The starting design was a 92-residue, four-helix minibinder modelled against a DUF2141 domain-containing protein from an unclassified Sphingorhabdus. Nothing here was measured: every structure and outcome is a computed prediction.

Target sequence: MMRYILALATIGLSVPTNAVVPPKSERGRNGADCRTSESGPAVRVDVLGLKDRRGKLILELYPENDSDFLQSDKILIAAGKPFRRVPMTTPNMGPVTMCVRAPAPGNYALVLLHDRDDNGKFGLSGDGVGFANNPKLGFRKPRAKVAGLAVGSGVRSISIVMNYRQGFGVGPIKGQAAEGQP

Starting binder: DENELDEEMLAGFAMTTYFAVMNGEELTEEFLKSMIKEMKKEGLPESVEELIYEFYEEAKKLGKEYKSGEISNKELDEKMEEKFKKALRKHR

Predicted starting complex, target first:
Amino acid sequence: MMRYILALATIGLSVPTNAVVPPKSERGRNGADCRTSESGPAVRVDVLGLKDRRGKLILELYPENDSDFLQSDKILIAAGKPFRRVPMTTPNMGPVTMCVRAPAPGNYALVLLHDRDDNGKFGLSGDGVGFANNPKLGFRKPRAKVAGLAVGSGVRSISIVMNYRQGFGVGPIKGQAAEGQP
Amino acid sequence: DENELDEEMLAGFAMTTYFAVMNGEELTEEFLKSMIKEMKKEGLPESVEELIYEFYEEAKKLGKEYKSGEISNKELDEKMEEKFKKALRKHR
Repeated sequence: MMRYILALATIGLSVPTNAVVPPKSERGRNGADCRTSESGPAVRVDVLGLKDRRGKLILELYPENDSDFLQSDKILIAAGKPFRRVPMTTPNMGPVTMCVRAPAPGNYALVLLHDRDDNGKFGLSGDGVGFANNPKLGFRKPRAKVAGLAVGSGVRSISIVMNYRQGFGVGPIKGQAAEGQP
Repeated sequence: DENELDEEMLAGFAMTTYFAVMNGEELTEEFLKSMIKEMKKEGLPESVEELIYEFYEEAKKLGKEYKSGEISNKELDEKMEEKFKKALRKHR
């Protein structure tokens, strides 16, 4: 596992910085996975309204500001900003729950991607997207505060309803919005 | 009614394109053709299709500027919104 170390505070004791950029599958993974009996800071997400069980689900945590929300992971990591990514193969059946740790209590914005083709690329013609607070989607990304939440020292639980492209735009699937409810 | 549906189709396309740019994806001709094909299955009007082609050309320019670092994430948001609103004015 390759790590980036910023040496600004320790010039006299500098640790060599590796120049190799890790693969996307490794970026944002350090400290991202919730632990058994996770006590926080973390967000647990019930995933609702899946179109189907294909491919992978990818939960991402960002700083809650418009410049950083959905910014390149390379840029965020290089700047020492909080970014976390938790991938999961979409479960074949049953309730779907994901969890991501935050580095500290604070305000974060969350996005959930359903990469149905499992090609590592987001293609809205077939893929899905959801955000914390389940805002109605328009022509652009939600502002970070709209997709944001405060995370304390514990585990914050939320639900995200997935959106897919449909005839009138991008929104929840009719009848699928209840998937995963009791 | 008819204009609301056309505007929602244009907005859905704009959002799809916007997310592709945000993910660092190149906006190719192949991507556009695939999107148009899917939208035609849902009844894409010719007038909206013309606006989509025009919007896509602007989005490709912005995507290159964003990927190169010439514009920030915030500038991308503002410029994409401007181009979308321009397309809406032309439709109305």

Helix 1 supplied most of the interface, lying mainly across target loops. Its Leu5 and Glu8 touched target Phe168, while Met15, Thr16 and Phe19 met hydrophobic residues including Leu137, Leu124 and Phe122. From helix 4, Glu81 and Phe84 rested against target Phe139, and Asp77 formed salt bridges with target Arg140 and Lys141.

## Step 1: Leu5 and Tyr18

With proline in place of Leu5 and alanine in place of Tyr18, the predicted call was sharply reduced binding. Leu5 had touched target Phe168, and Tyr18 had lain against target Arg140 and Lys141. The variant could not be placed reliably. Proline restricts the backbone and alanine gives up a broad ring surface, so either could have hurt.

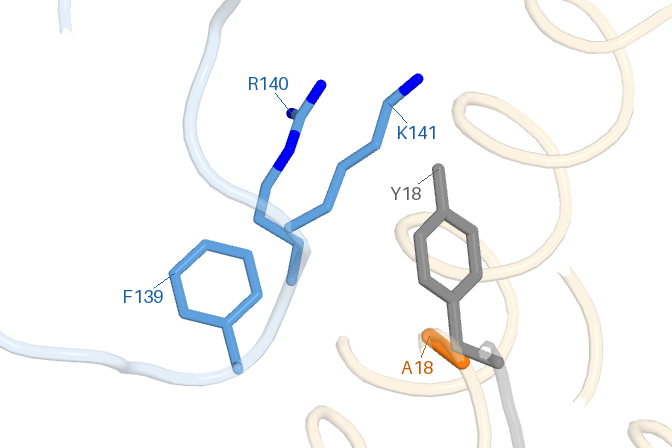
Alanine in place of Tyr18 near target Phe139, Arg140 and Lys141, with the old side chain gray, the new one orange and the target blue. Each close-up shows one of several predicted models, with close polar atoms joined by dashes; only those that persist from model to model count as bonds in the text.

## Step 2: Tyr18 and Glu81

Computationally, the binder carrying asparagine in place of both Tyr18 and Glu81 bound unfavorably compared with the running best, still the starting design. No dependable pose emerged. Asparagine is shorter than either, and may have fallen short of the target's stretch from Phe139 to Lys141.

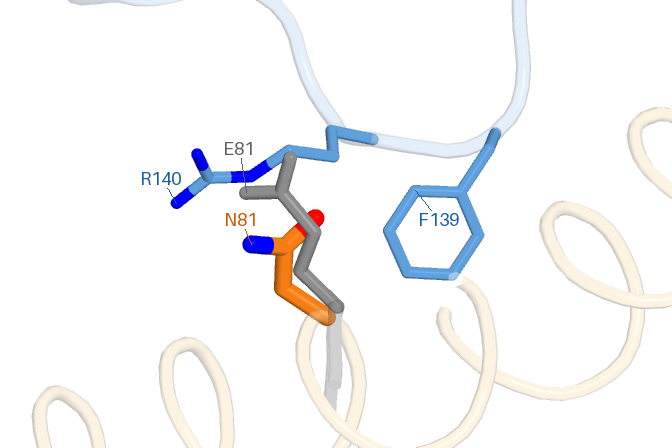
Asparagine in place of Glu81, with target Phe139 and Arg140.

## Step 3: Met15

With leucine in place of Met15, predicted binding rose. Leucine kept methionine's contacts with target Leu137, Phe139 and Val170 and added Arg140. Elsewhere, binder Glu38 gained a salt bridge with target Arg165. A branched, less flexible hydrophobic side chain plausibly suited this greasy patch. The swap was carried forward.

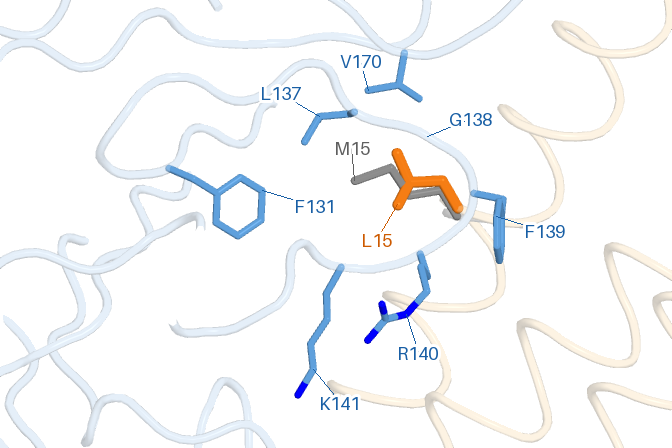
Leucine in place of Met15, among target Leu137, Phe139, Arg140 and Val170.

## Step 4: Thr16 and Ser34

Phenylalanine in place of Thr16 and glutamate in place of Ser34 rendered the binder more potent in the prediction. Threonine had reached only target Leu124, whereas the ring also met Phe122, Arg165 and Val170. Binder Ala11 and Phe13 gained backbone hydrogen bonds with target Phe168, and binder Met35 settled against it, though contacts with target Arg140 and Gly167 were lost.

Position 34 had no lasting target contact before or after. That makes the ring the likelier cause, but neither swap was tested alone. Both were kept.

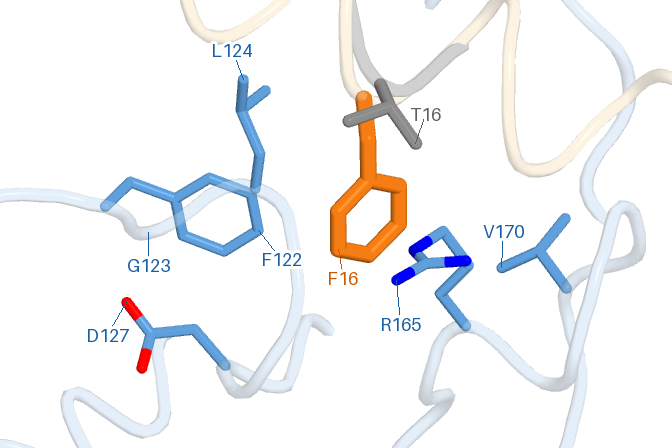
Phenylalanine in place of Thr16, with target Phe122, Leu124, Arg165 and Val170.

## Step 5: Met35 and Phe84

In this model, tryptophan in place of Met35 and tyrosine in place of Phe84 appeared to leave the binder worse at binding. Position 35 traded target Phe168 for Arg165, while Tyr84 stayed on target Phe139. Despite some gains, three helix 1 contacts disappeared: Glu7 with target Phe139, Leu10 with target Phe168, and Glu8's salt bridge with target Lys136. The larger side chains may have changed how that helix sat.

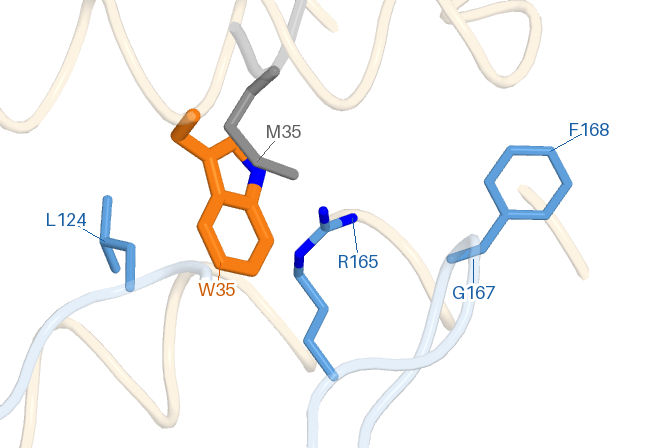
Tryptophan in place of Met35, near target Arg165 and Phe168.

## Step 6: Phe84

For tyrosine in place of Phe84 alone, the predicted call was greatly reduced binding. The ring still met target Phe139, but the pose shifted and the same three helix 1 contacts went. The added hydroxyl may have been hard to accommodate in a nonpolar setting. The contacts do not explain why this fared worse than the pair in step 5.

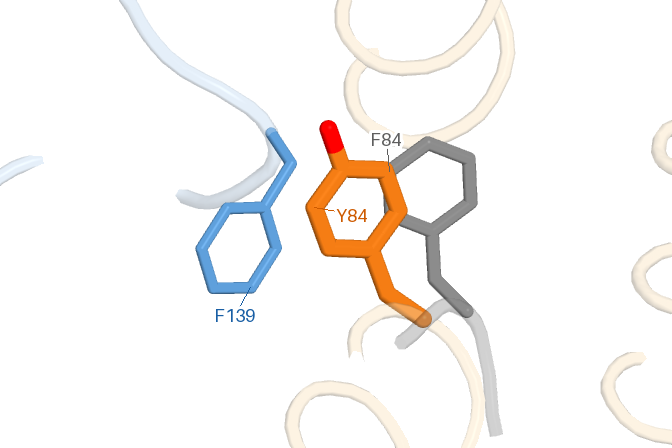
Tyrosine in place of Phe84, beside target Phe139.

## Step 7: Met39 and Asn73

Computationally, the binder carrying serine in place of Met39 and leucine in place of Asn73 bound favorably compared with the running best. Serine still touched target Phe168. Position 73 exchanged a hydrogen bond to target Lys141 for packing against target Gln71, and binder Phe19 picked up Lys141. Less bulk beside Phe168 or more nonpolar surface at 73 could have helped. Both swaps went forward.

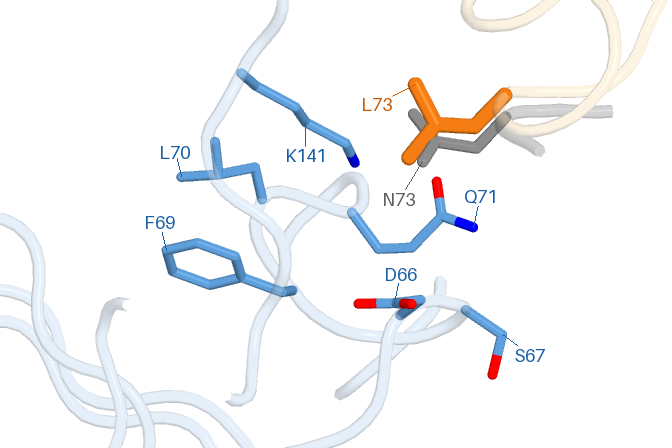
Leucine in place of Asn73, near target Gln71 and Lys141.

## Step 8: Met9 and Met35

With phenylalanine in place of Met9 and tryptophan in place of Met35, predicted binding fell steeply. Met9 had only grazed target Phe168 and Gly169, and its replacement made firmer contact with Phe168. Trp35, however, left Phe168 for target Leu124 and Arg165. New contacts formed elsewhere, but those of binder Glu7, Glu8 and Leu10 vanished again, suggesting that extra bulk rearranged the fit.

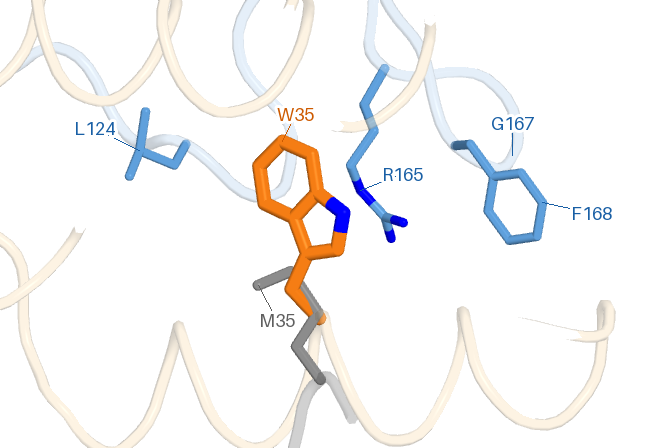
Tryptophan in place of Met35, with target Leu124, Arg165 and Phe168.

## Step 9: Glu25 and Met35

Arginine in place of Glu25 and glutamate in place of Met35 rendered the binder far less potent in the model. Position 25 went from touching target Lys121 to hydrogen bonding with the backbone of target Phe122. Glu35 met target Leu124 and Ser125 and formed a salt bridge with Arg165, but gave up Phe168. The same helix 1 trio was lost. The new polar bonds apparently did not repay the lost interactions.

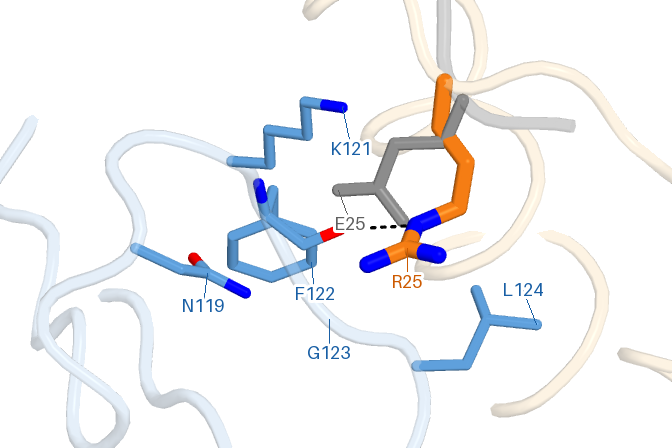
Arginine in place of Glu25, near target Lys121 and Phe122.

## Step 10: Phe13 and Phe19

In this model, histidine in place of Phe13 and tyrosine in place of Phe19 appeared to leave the binder much worse at binding. Phe13 had held target Phe168 through packing and a backbone hydrogen bond, and Phe19 had met target Phe122, Val129 and Lys141. No trustworthy pose remained. Both swaps put polar atoms into largely hydrophobic contacts, a plausible cost.

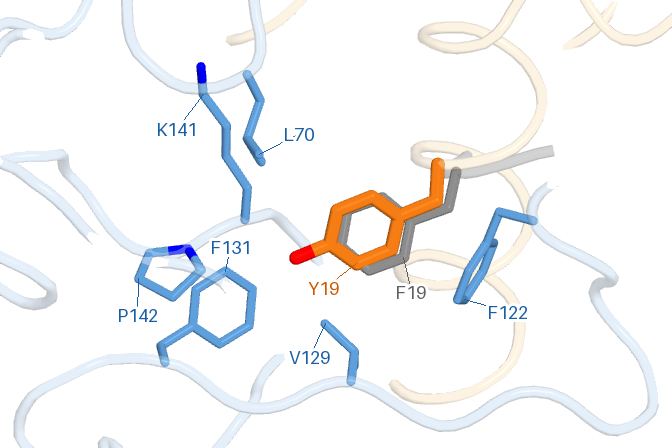
Tyrosine in place of Phe19, with target Phe122, Val129 and Lys141.

## Step 11: Ala11 and Phe84

With asparagine in place of Ala11 and leucine in place of Phe84, the predicted call was much weaker binding. Ala11 had sat against target Gly138, its backbone bonded to target Phe168, so asparagine may have lacked room. Leucine also removed an aromatic partner for target Phe139. The placement was too uncertain to show either effect.

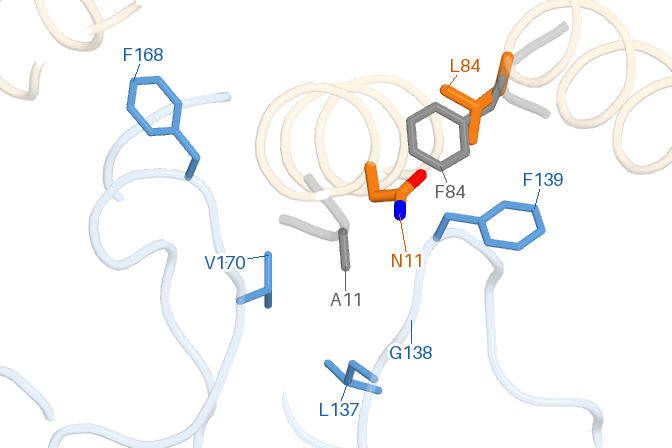
Asparagine in place of Ala11 and leucine in place of Phe84, near target Gly138, Phe139 and Phe168.

## Step 12: Ala11 and Phe19

Computationally, the binder carrying glycine in place of Ala11 and aspartate in place of Phe19 bound very unfavorably compared with the running best. Its pose was unresolved. Glycine tends to loosen helices and lacks the methyl group available to meet target Gly138, while aspartate would bring charge to hydrophobic target Phe122 and Val129.

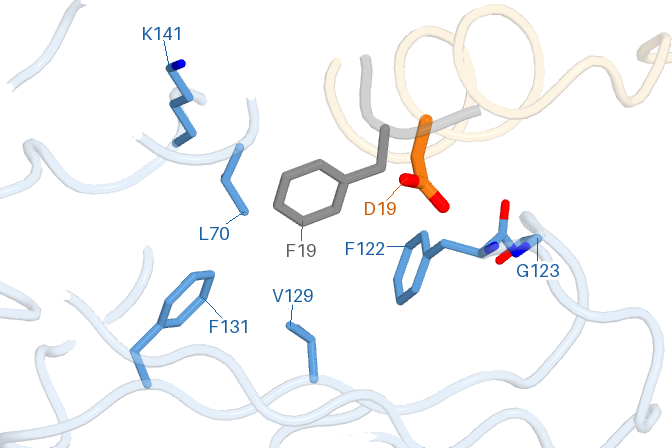
Aspartate in place of Phe19, laid onto the earlier pose near target Phe122, Val129 and Lys141.

## Step 13: Leu10 and Ser39

With aspartate in place of Leu10 and glutamine in place of Ser39, predicted binding dropped sharply. Both original residues had touched target Phe168, and the variant found no convincing position. Charge beside that ring, or renewed bulk at 39, could have been responsible.

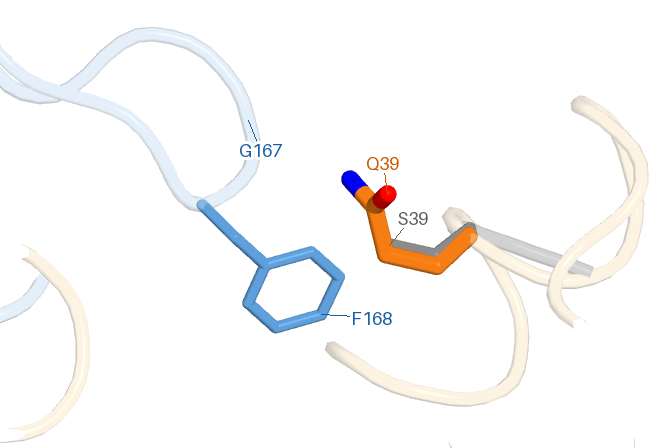
Glutamine in place of Ser39, laid onto the earlier pose beside target Gly167 and Phe168.

## Step 14: Phe31 and Asp77

Serine in place of Phe31 and tryptophan in place of Asp77 rendered the binder much less potent in the prediction. Phe31 had covered target Leu124 and Ser125, and Asp77 had paired with target Lys141. The new pose was unreliable, but serine offers little hydrophobic surface and tryptophan cannot form a salt bridge.

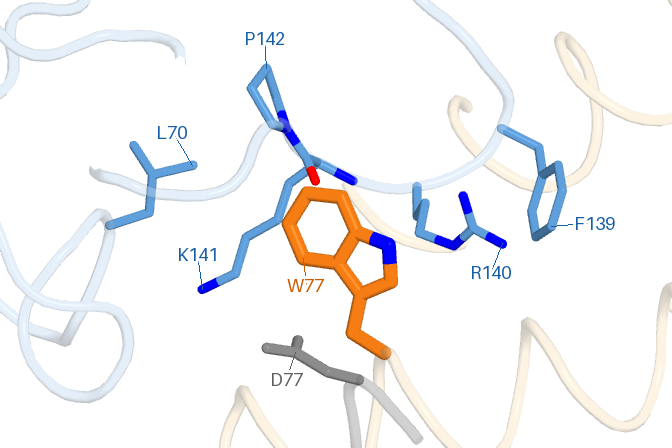
Tryptophan in place of Asp77, laid onto the earlier pose near target Arg140 and Lys141.

## Step 15: Ala14 and Glu81

In this model, tryptophan in place of Ala14 and glycine in place of Glu81 appeared to leave the binder worse at binding. Trp14 kept target Phe139 and added Arg140, but Gly81 lost both, including the Arg140 salt bridge. Binder Leu15 lost those two partners as well, perhaps crowded out by the neighboring tryptophan.

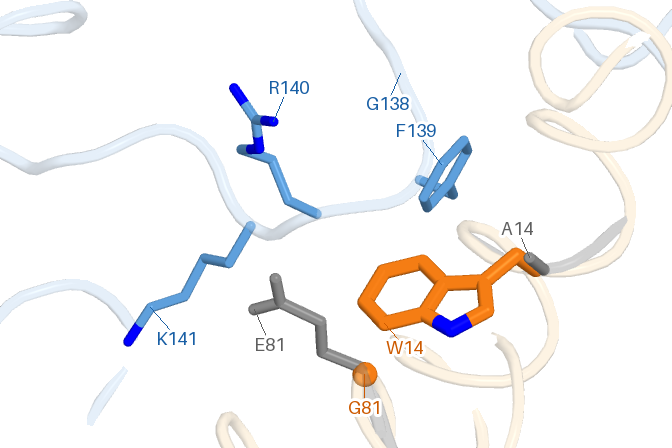
Tryptophan in place of Ala14 and glycine in place of Glu81, with target Phe139 and Arg140.

## The final design

The best design came from step 7 and carried Leu15, Phe16, Glu34, Ser39 and Leu73. Its interface was modelled with confidence, and its predicted binding was far better than at the start.

Final binder: DENELDEEMLAGFALFTYFAVMNGEELTEEFLKEMIKESKKEGLPESVEELIYEFYEEAKKLGKEYKSGEISLKELDEKMEEKFKKALRKHR

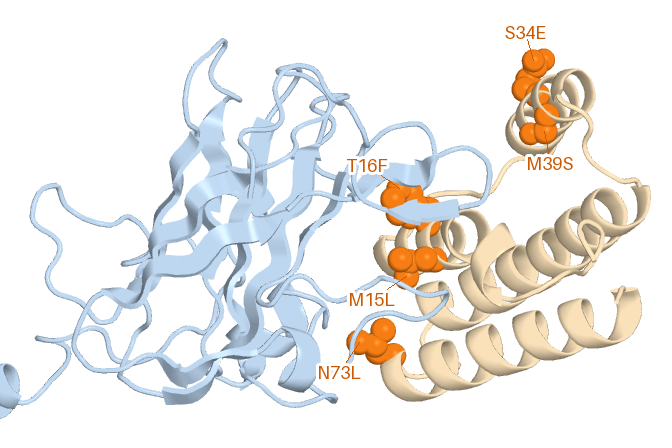
The final complex, with the target pale blue, the binder pale orange and the changed side chains as orange spheres.

## What the target wants

The predictions favored a largely hydrophobic helix 1, with leucine at 15 against target Leu137 and Phe139, and phenylalanines at 16 and 19 against target Phe122 and Val129. Target Phe168 was best surrounded by binder Leu10, Phe13, Met35 and a small residue at 39, with backbone hydrogen bonds from positions 11 to 13. Target Phe139 paired well with binder Ala14 and Phe84.

Around this core, the favored design placed acids at 8, 77 and 81 opposite target Lys136, Lys141 and Arg140. It also set Tyr18 on target Lys141, Phe31 on target Leu124 and Leu73 on target Gln71.

The predictions argued against tyrosine at 84 and, less directly, against polar replacements for the hydrophobic contacts, changing Ala11, shortening Tyr18 or Glu81, and drawing position 35 away from target Phe168. Only the swaps at 15 and 84 were tested alone, so the other preferences are inferred from paired swaps and modelled contacts.